The surface that the binder covered on Prp, a ribosomal processing cysteine protease from a Clostridiaceae bacterium, was a largely hydrophobic face of neighboring helices, edged by strands and loops. The 78-residue minibinder laid its first and third helices across this face, with its C-terminal loop alongside.

Target sequence: MIEVRVSKWGGVCSLVVEGHAGAAPKGRDIVCAAASALVYALDGTLRAFGAVVEGGLSPGRAVIRCGDNDRVRTAFLVAAVGFAQLQASYPQFVRASFEGLSC

Starting binder sequence: MDEDVLKAGRLLVKVILRVAESLEDLDEEEEEEIIEEAVEEIDDDEEAEIFRFVLRQAVRAIRKAYKNDDDDFLIAIG

Predicted starting complex, target first:
Amino acid sequence: MIEVRVSKWGGVCSLVVEGHAGAAPKGRDIVCAAASALVYALDGTLRAFGAVVEGGLSPGRAVIRCGDNDRVRTAFLVAAVGFAQLQASYPQFVRASFEGLSC
Amino acid sequence: MDEDVLKAGRLLVKVILRVAESLEDLDEEEEEEIIEEAVEEIDDDEEAEIFRFVLRQAVRAIRKAYKNDDDDFLIAIG
Repeated sequence: MIEVRVSKWGGVCSLVVEGHAGAAPKGRDIVCAAASALVYALDGTLRAFGAVVEGGLSPGRAVIRCGDNDRVRTAFLVAAVGFAQLQASYPQFVRASFEGLSC
Repeated sequence: MDEDVLKAGRLLVKVILRVAESLEDLDEEEEEEIIEEAVEEIDDDEEAEIFRFVLRQAVRAIRKAYKNDDDDFLIAIG
């Protein structure tokens, strides 16, 4: 199970992703691949904006925190919708929760 | 929520899954065509630009993880 939390609190946008999907043997797990791509896409986009990105990426755990502004919030929302779509498509492998970002 | 943001998030996952499933069959030109087709669906120019950047980062990450046979693909580390 991949567990995802996307939140905004106190002017900071945060993403926390933990776990492994277990949808297929390692190296063929498309759900894990999609979750990783979403994490890297957000991280890379925020850094390209010149934002200060805090947290760390390691096997089975990703944390991304970034100060809120219009572009940062848009990038986090796009990623959040992406995780919601993964959960909708693979509900037994992905659980996502969203706090402070619903508009 | 902005309608273009909702559309972008849905397209992002669609593109990610398509690329991940077909990675060995796609070259970089085909990947760019997929990205541009998705970006054309976003009407707001500023949001389309952000989305293009997000898509390129996502596809780049998929290629690096699969082509390197990295065991940490789910939250890859350098």

All structures and binding changes described here were predicted by computation, not observed in experiments. Each mutant was built on the template, meaning the best design so far, and its substitutions were kept only if it came out ahead.

The first mutant combined E21R/A58M/Y66W. Binder Glu21, in the first helix, had rested on target Ile30. In the third helix, Ala58 had grazed target Ala37 and Ala41, while Tyr66 had no regular partner. Predicted affinity decreased sharply. The mutant could not be placed reliably on the target, so crowding by methionine in alanine's small space was only one possible cause.

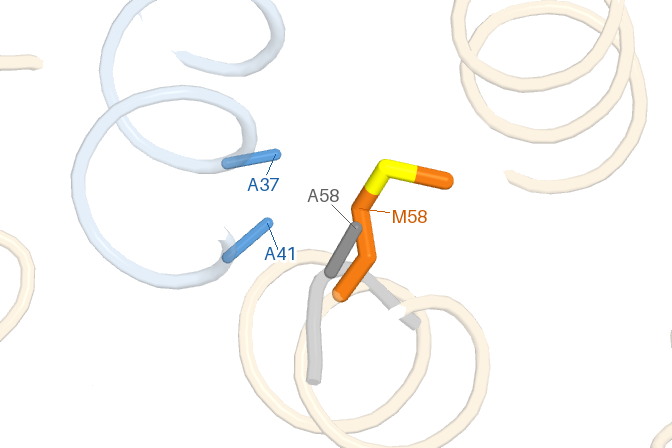
A58M near target Ala37 and Ala41, with the old side chain in gray, the new one in orange and target residues in blue. Only one of the repeated predictions is pictured each time, with dashes for its possible hydrogen bonds; the text counts only contacts that most of the models share.

E21S/A58V changed the same glutamate beside target Ile30 and the same alanine facing target Ala37 and Ala41. It scored far below the template. Ser21 lost the Ile30 contact, and Val58 pressed against Ala41. Either the shortened side chain or a branched one wedged between helices could have been responsible.

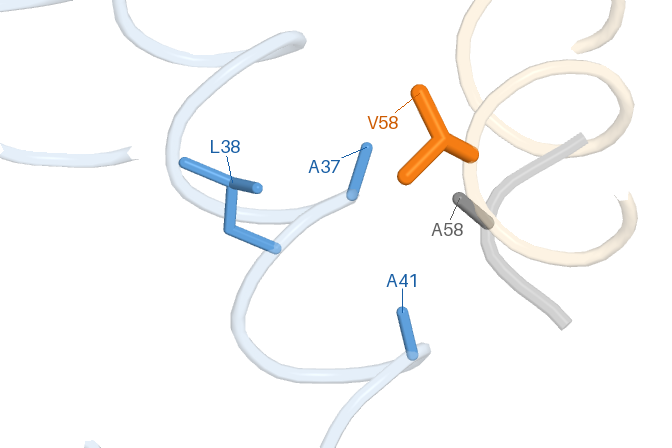
A58V with target Ala37, Leu38 and Ala41.

In the binder's terminal loop, D71G replaced an aspartate that had brushed target Lys26. This mutant came out behind in the prediction. Gly71 made no lasting contact, and its flexibility may have made the loop costlier to hold in place.

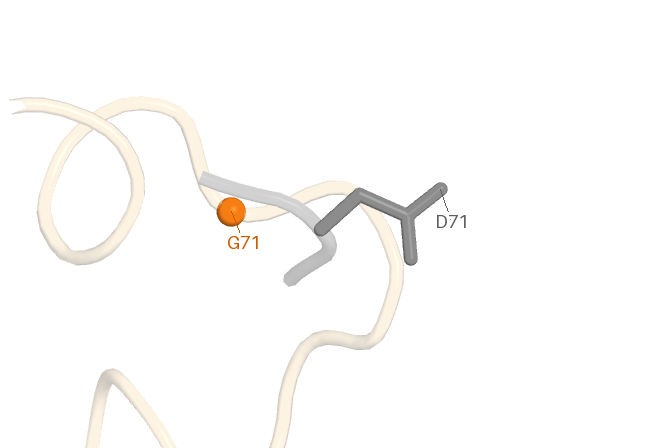
D71G, with the previous binder superimposed on the new pose.

A76L enlarged a loop alanine that had leaned on target Tyr40. The substitution was predicted to diminish binding. Leu76 lay against target Gly60 instead and formed a backbone hydrogen bond with target Ser36. In this loop arrangement, those gains apparently did not repay leaving the aromatic ring.

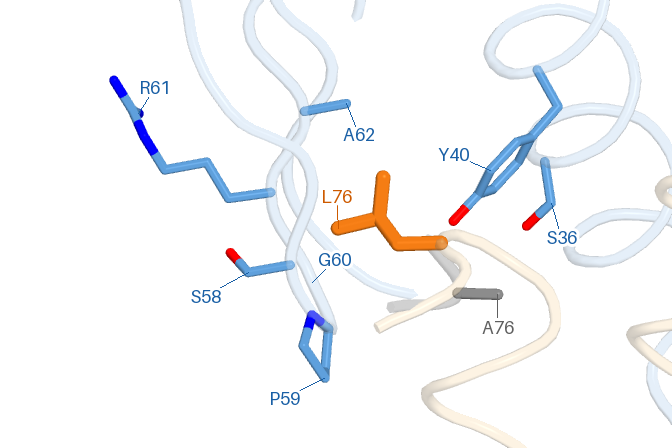
A76L among target Ser36, Tyr40 and the stretch from Ser58 to Ala62.

D71W put a large aromatic side chain in place of the aspartate near target Lys26. Predicted affinity stayed about level, and the template was retained. Trp71 reached target Gly27, Arg28 and Ala33, and nearby loop residues gained contacts, but binder Arg10 left target Gln85. The gains and losses may have canceled.

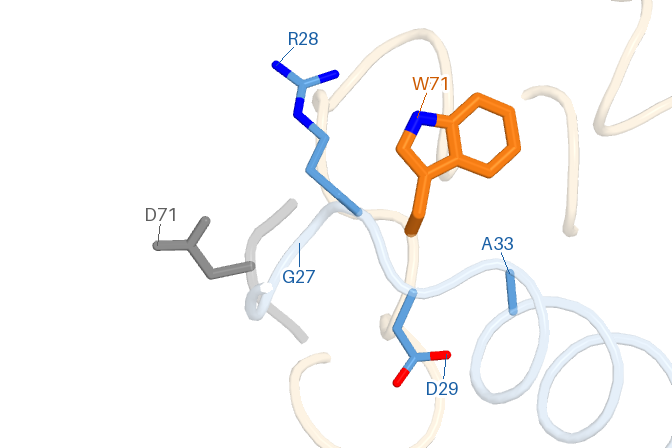
D71W with target Gly27, Arg28, Asp29 and Ala33, the previous binder overlaid on the new pose.

M1Y/Y66I altered the binder's first residue, which had touched target Val81 and Cys103, along with the unengaged Tyr66. The pair scored below the template. Neither new residue held a contact, and binder Phe53 lost target Ala48 despite gains elsewhere. Losing methionine's flexible hydrophobic contact was a plausible cause, though it was not tested alone.

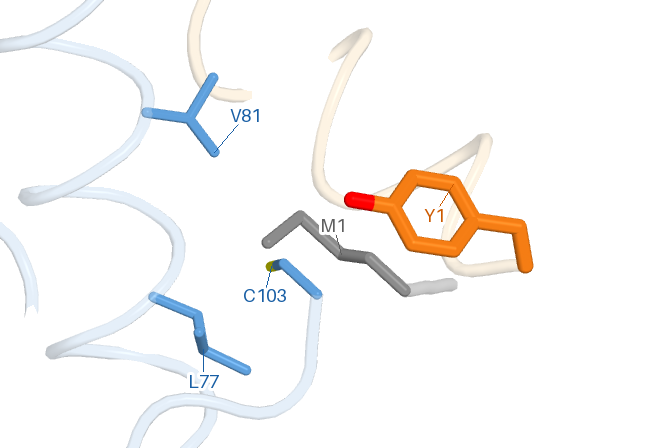
M1Y with target Leu77, Val81 and Cys103.

A8G removed the methyl group with which the binder's Ala8 had met target Val78. Predicted affinity decreased. Gly8 had no steady partner, and binder Leu17 and Gln57 slipped from target Ile30 and Gly44, respectively. Glycine probably both left a gap and made the first helix less stable.

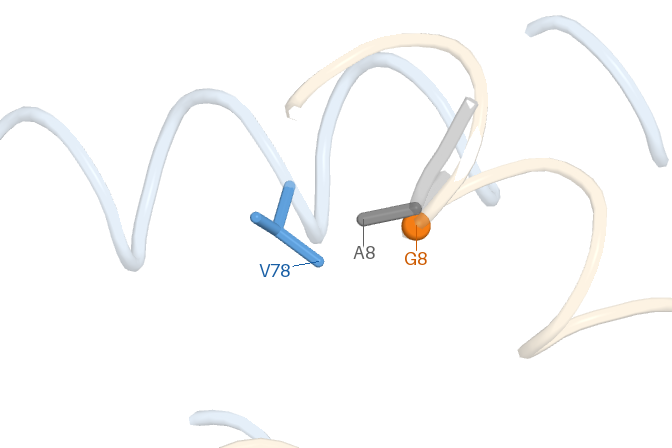
A8G opposite target Val78.

Next came M1L/G9H/I62V. Met1 had covered target Val81 and Cys103, Gly9 had sat just within reach of target Val78, Val81, Gly82 and Gln85, and Ile62 had contacted target Ala37. The mutant fell far behind in the prediction, and no dependable bound structure emerged. Histidine may not have fitted where glycine let the helices approach closely, but the other substitutions could also have contributed.

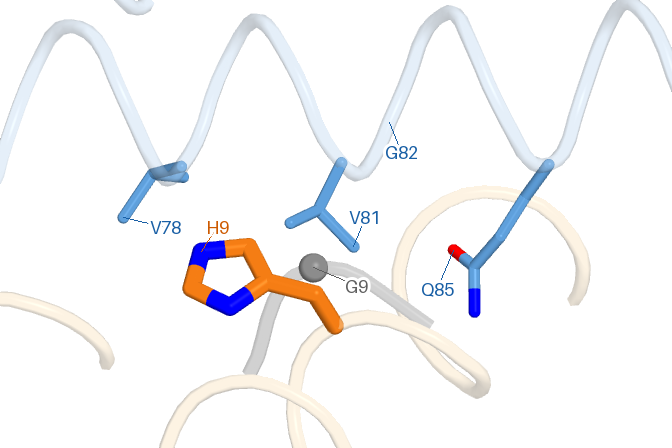
G9H facing target Val78, Val81, Gly82 and Gln85.

R10H/L74F/I77H replaced the arginine lying on target Gln85 and two loosely engaged loop residues: Leu74, near target Ser36 and Gly60, and Ile77, near target Ser58 and Pro59. The combination was predicted to diminish binding. Phe74 found target Val39, but both histidines made only glancing contact, and helix contacts were reshuffled. Weaker packing at target Gln85 and elsewhere may have outweighed the gains.

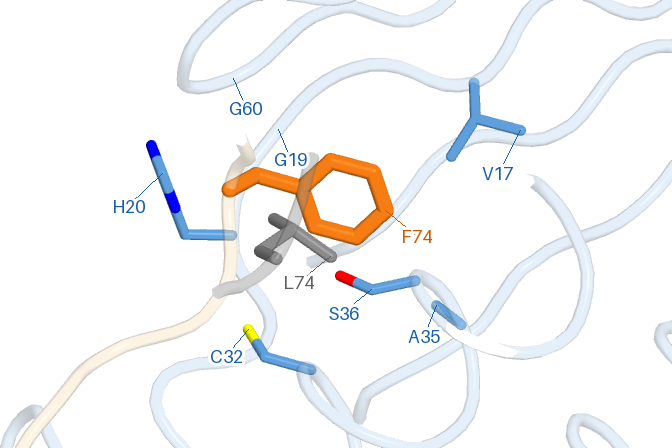
L74F with surrounding target residues, including Val17, His20, Cys32 and Ser36.

V5A/I16M/L17M reworked the first helix, where Val5 had touched target Leu77 and Val78, Ile16 target Ala34, Ala37 and Leu38, and Leu17 target Ile30 and Tyr90. It scored far below the template. Each new residue kept only part of the old footprint, giving up target Val78, Ala37 and Tyr90, respectively. This suggested that the face needed matching shapes as well as hydrophobic character.

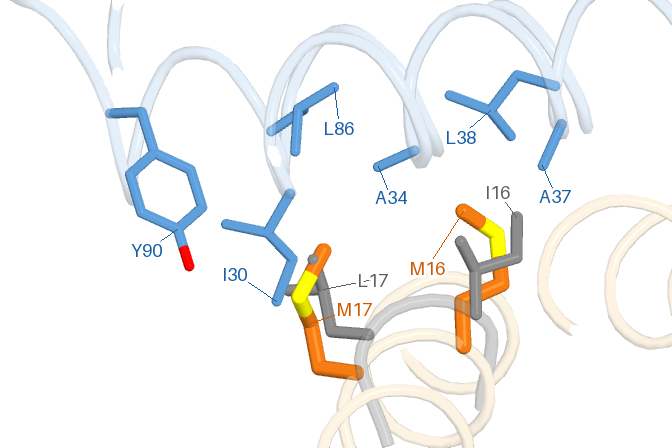
I16M/L17M with target Ile30, Ala34, Ala37, Leu38, Leu86 and Tyr90.

V5Y/F73K changed the valine on target Leu77 and Val78 together with Phe73, which had rested on target Ala33 and made a backbone hydrogen bond to target Ser36. Predicted affinity decreased steeply. With no reliable pose, contacts could not explain the result, although an oversized ring or a charge at a nonpolar contact might each have been disruptive.

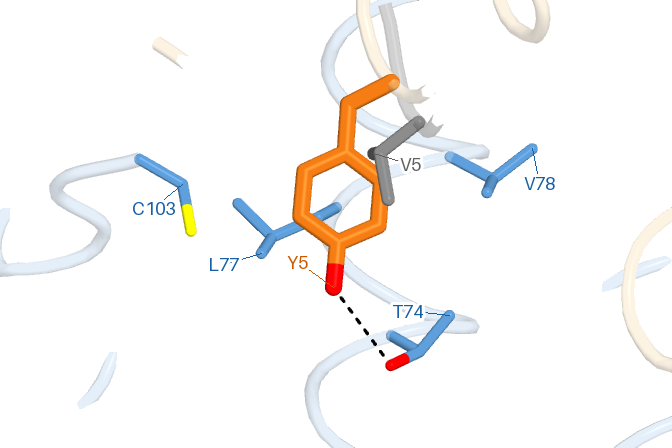
V5Y with target Thr74, Leu77, Val78 and Cys103.

D2S/I77F/G78N altered both ends of the binder. Asp2 and Gly78 had lacked stable contacts, and Ile77 had only skimmed target Ser58 and Pro59. This mutant came out ahead in the prediction and became the template. Phe77 settled among target Ile2, Val17, Cys32, Ala35 and Ser36, its backbone hydrogen-bonded to that of target Ala21. Asn78 made a backbone hydrogen bond with target His20 and touched target Lys26 and Cys32. Since Ser2 stayed unengaged, the likely explanation was a tail anchored in a mostly nonpolar pocket, though the substitutions were not separated.

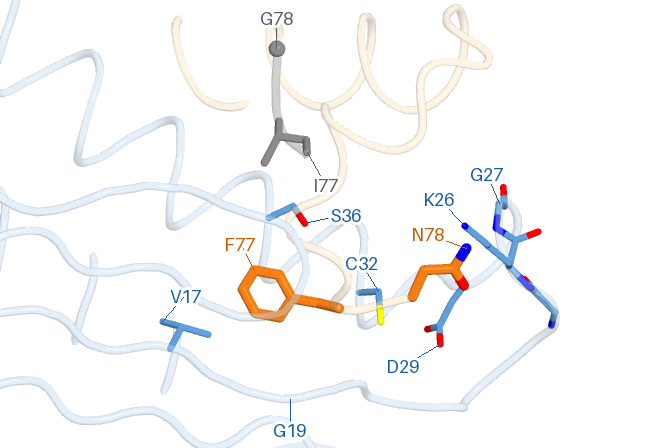
I77F/G78N with target residues including Val17, Lys26, Cys32 and Ser36, the previous binder overlaid on the new pose.

F77E exchanged the ring lying among target Ile2, Val17 and their neighbors for a carboxylate. It scored below the new template. Glu77 made a backbone hydrogen bond to target His20 but gave up the pocket contacts, while binder Leu74 found new partners. Burying a charge is costly, and this single substitution supported a role for Phe77 in the preceding gain.

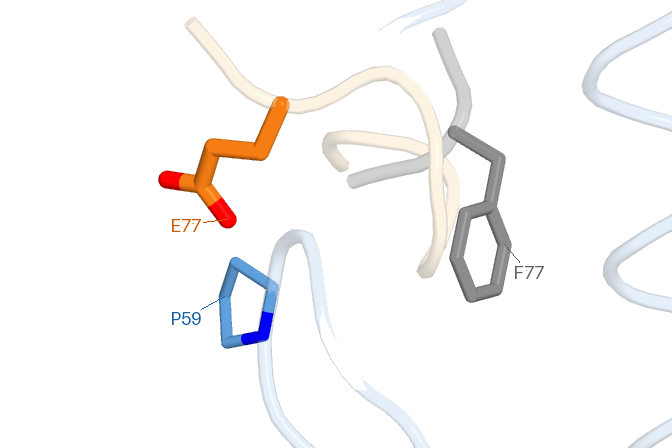
F77E near target Pro59, with the previous binder superimposed on the new pose.

I62L swapped the third-helix isoleucine on target Ala37 for its isomer. The change was predicted to boost binding and was carried forward. Leu62 spanned target Ala33 and Ala37, although binder Phe77 lost touch with target Ile2, Val17 and Cys32. Leucine branches farther from the backbone, which probably suited both the helix and this flat alanine patch.

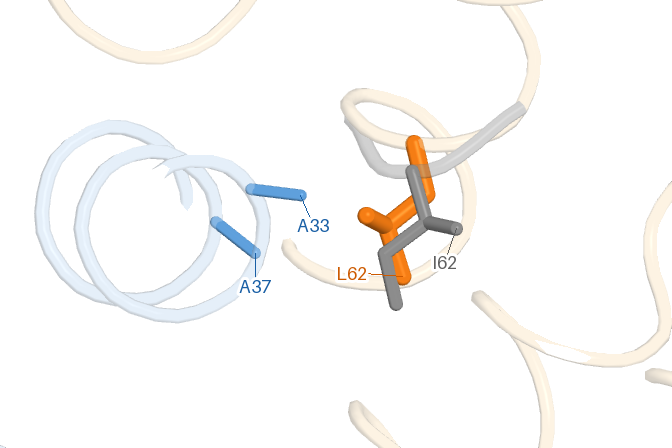
I62L against target Ala33 and Ala37.

Q57N/A76L shortened the glutamine on target Ala41 and Gly44 and enlarged Ala76, which by now touched target Cys32 and made a backbone hydrogen bond to target Ser36. Predicted affinity increased, and both substitutions entered the template. Asn57 kept the glutamine's partners. Leu76 retained the hydrogen bond, nestled against target Ser36, Val39, Tyr40 and Ser58, and paired its backbone with that of target Gly60, while binder Phe77 regained target Ile2 and Val17. A76L alone had scored below the starting design, so the rearranged tail may have given leucine a better seat, though Q57N could also have helped.

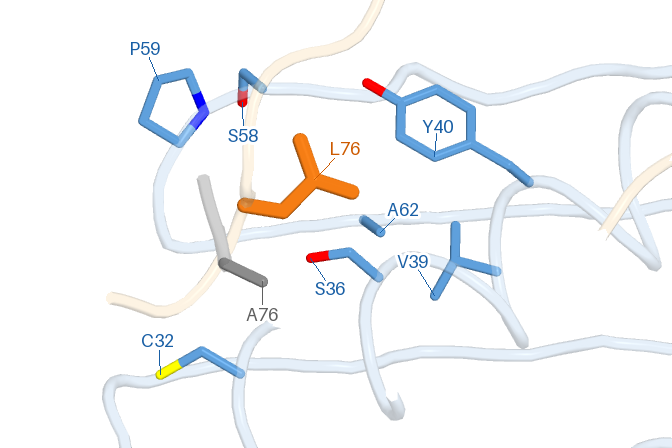
A76L with target residues including Cys32, Ser36, Val39, Tyr40 and Ser58.

V13H/V54L/I75M replaced Val13, on target Gly82 and Gln85, Val54, on target Thr45, and Ile75, which had grazed target Cys32 and Ser36. The mutant scored about even with the template and was not kept. His13 hydrogen-bonded to target Ser89, Leu54 extended to target Ala41 and Val78, and Met75 lay on target Cys32 and Ala33. The added contacts brought no clear benefit, perhaps because partly burying histidine carried a cost.

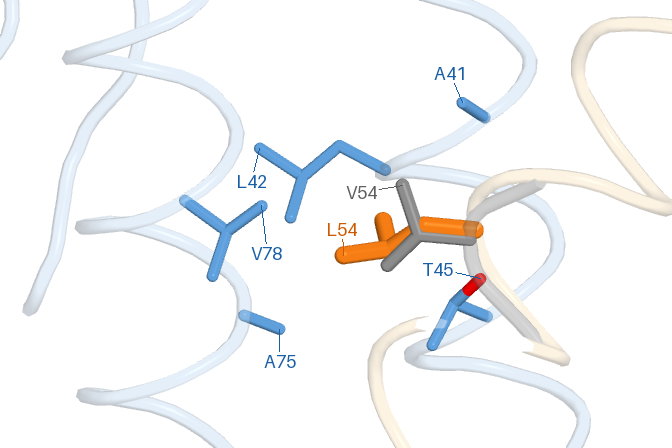
V54L among target Ala41, Leu42, Thr45, Ala75 and Val78.

In I50R/N57K/L74F, the outgoing Ile50 had sat among target Phe49, Arg71, Thr74 and Ala75, and Asn57 against target Ala41 and Gly44. Leu74 had touched target Pro59 and made a backbone hydrogen bond to target Tyr40. The mutant came out far behind in the prediction. Lys57 and Phe74 preserved the old contacts, but Arg50 held none, and the third helix lost its hydrogen bonds to target Thr45. A positive charge in a hydrophobic site beside target Arg71 was the likeliest cause, although it was not isolated.

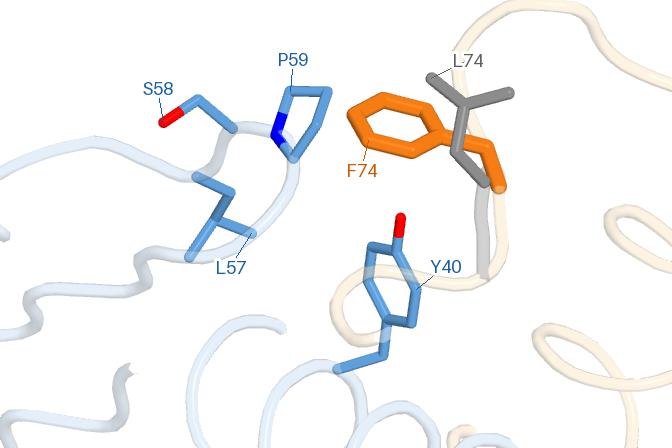
L74F with target Tyr40, Leu57, Ser58 and Pro59.

The best design carried D2S/Q57N/I62L/A76L/I77F/G78N. It scored far above the starting binder, and its interface was predicted with confidence.

Final binder sequence: MSEDVLKAGRLLVKVILRVAESLEDLDEEEEEEIIEEAVEEIDDDEEAEIFRFVLRNAVRALRKAYKNDDDDFLILFN

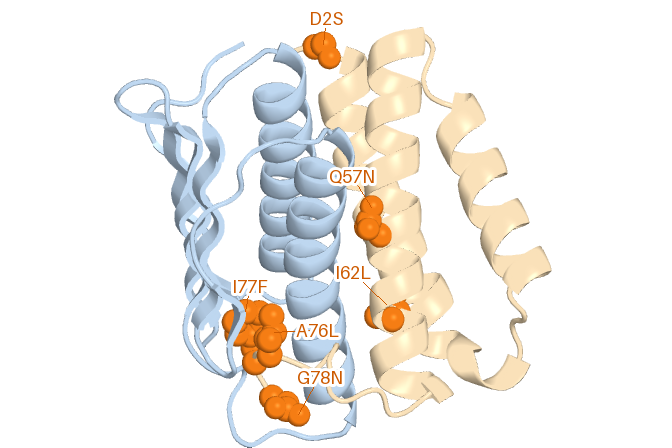
The final complex, with the target in pale blue, the binder in pale orange and side chains that differ from the start as orange spheres.

Overall, the predictions favored closely fitted hydrophobic helices and an anchored tail. On the binder's first helix, that meant aliphatic side chains at Val5, Ala8, Leu12, Ile16 and Leu17, preceded by Met1. On the third, it meant nonpolar Ile50 beside target Phe49, Phe53 and Val54 around target Thr45, and leucine at position 62 over target Ala33 and Ala37. In the tail, the favored combination was Leu76 against target Val39 and Tyr40, aromatic Phe77 reaching target Ile2 and Val17, and Asn78 hydrogen-bonded to target His20. Single substitutions argued against glycine at binder positions 8 and 71, glutamate at 77, and leucine at 76 in the original tail. Combined substitutions suggested, less firmly, keeping binder positions 9 and 58 small and avoiding positive charge at 50 and 73.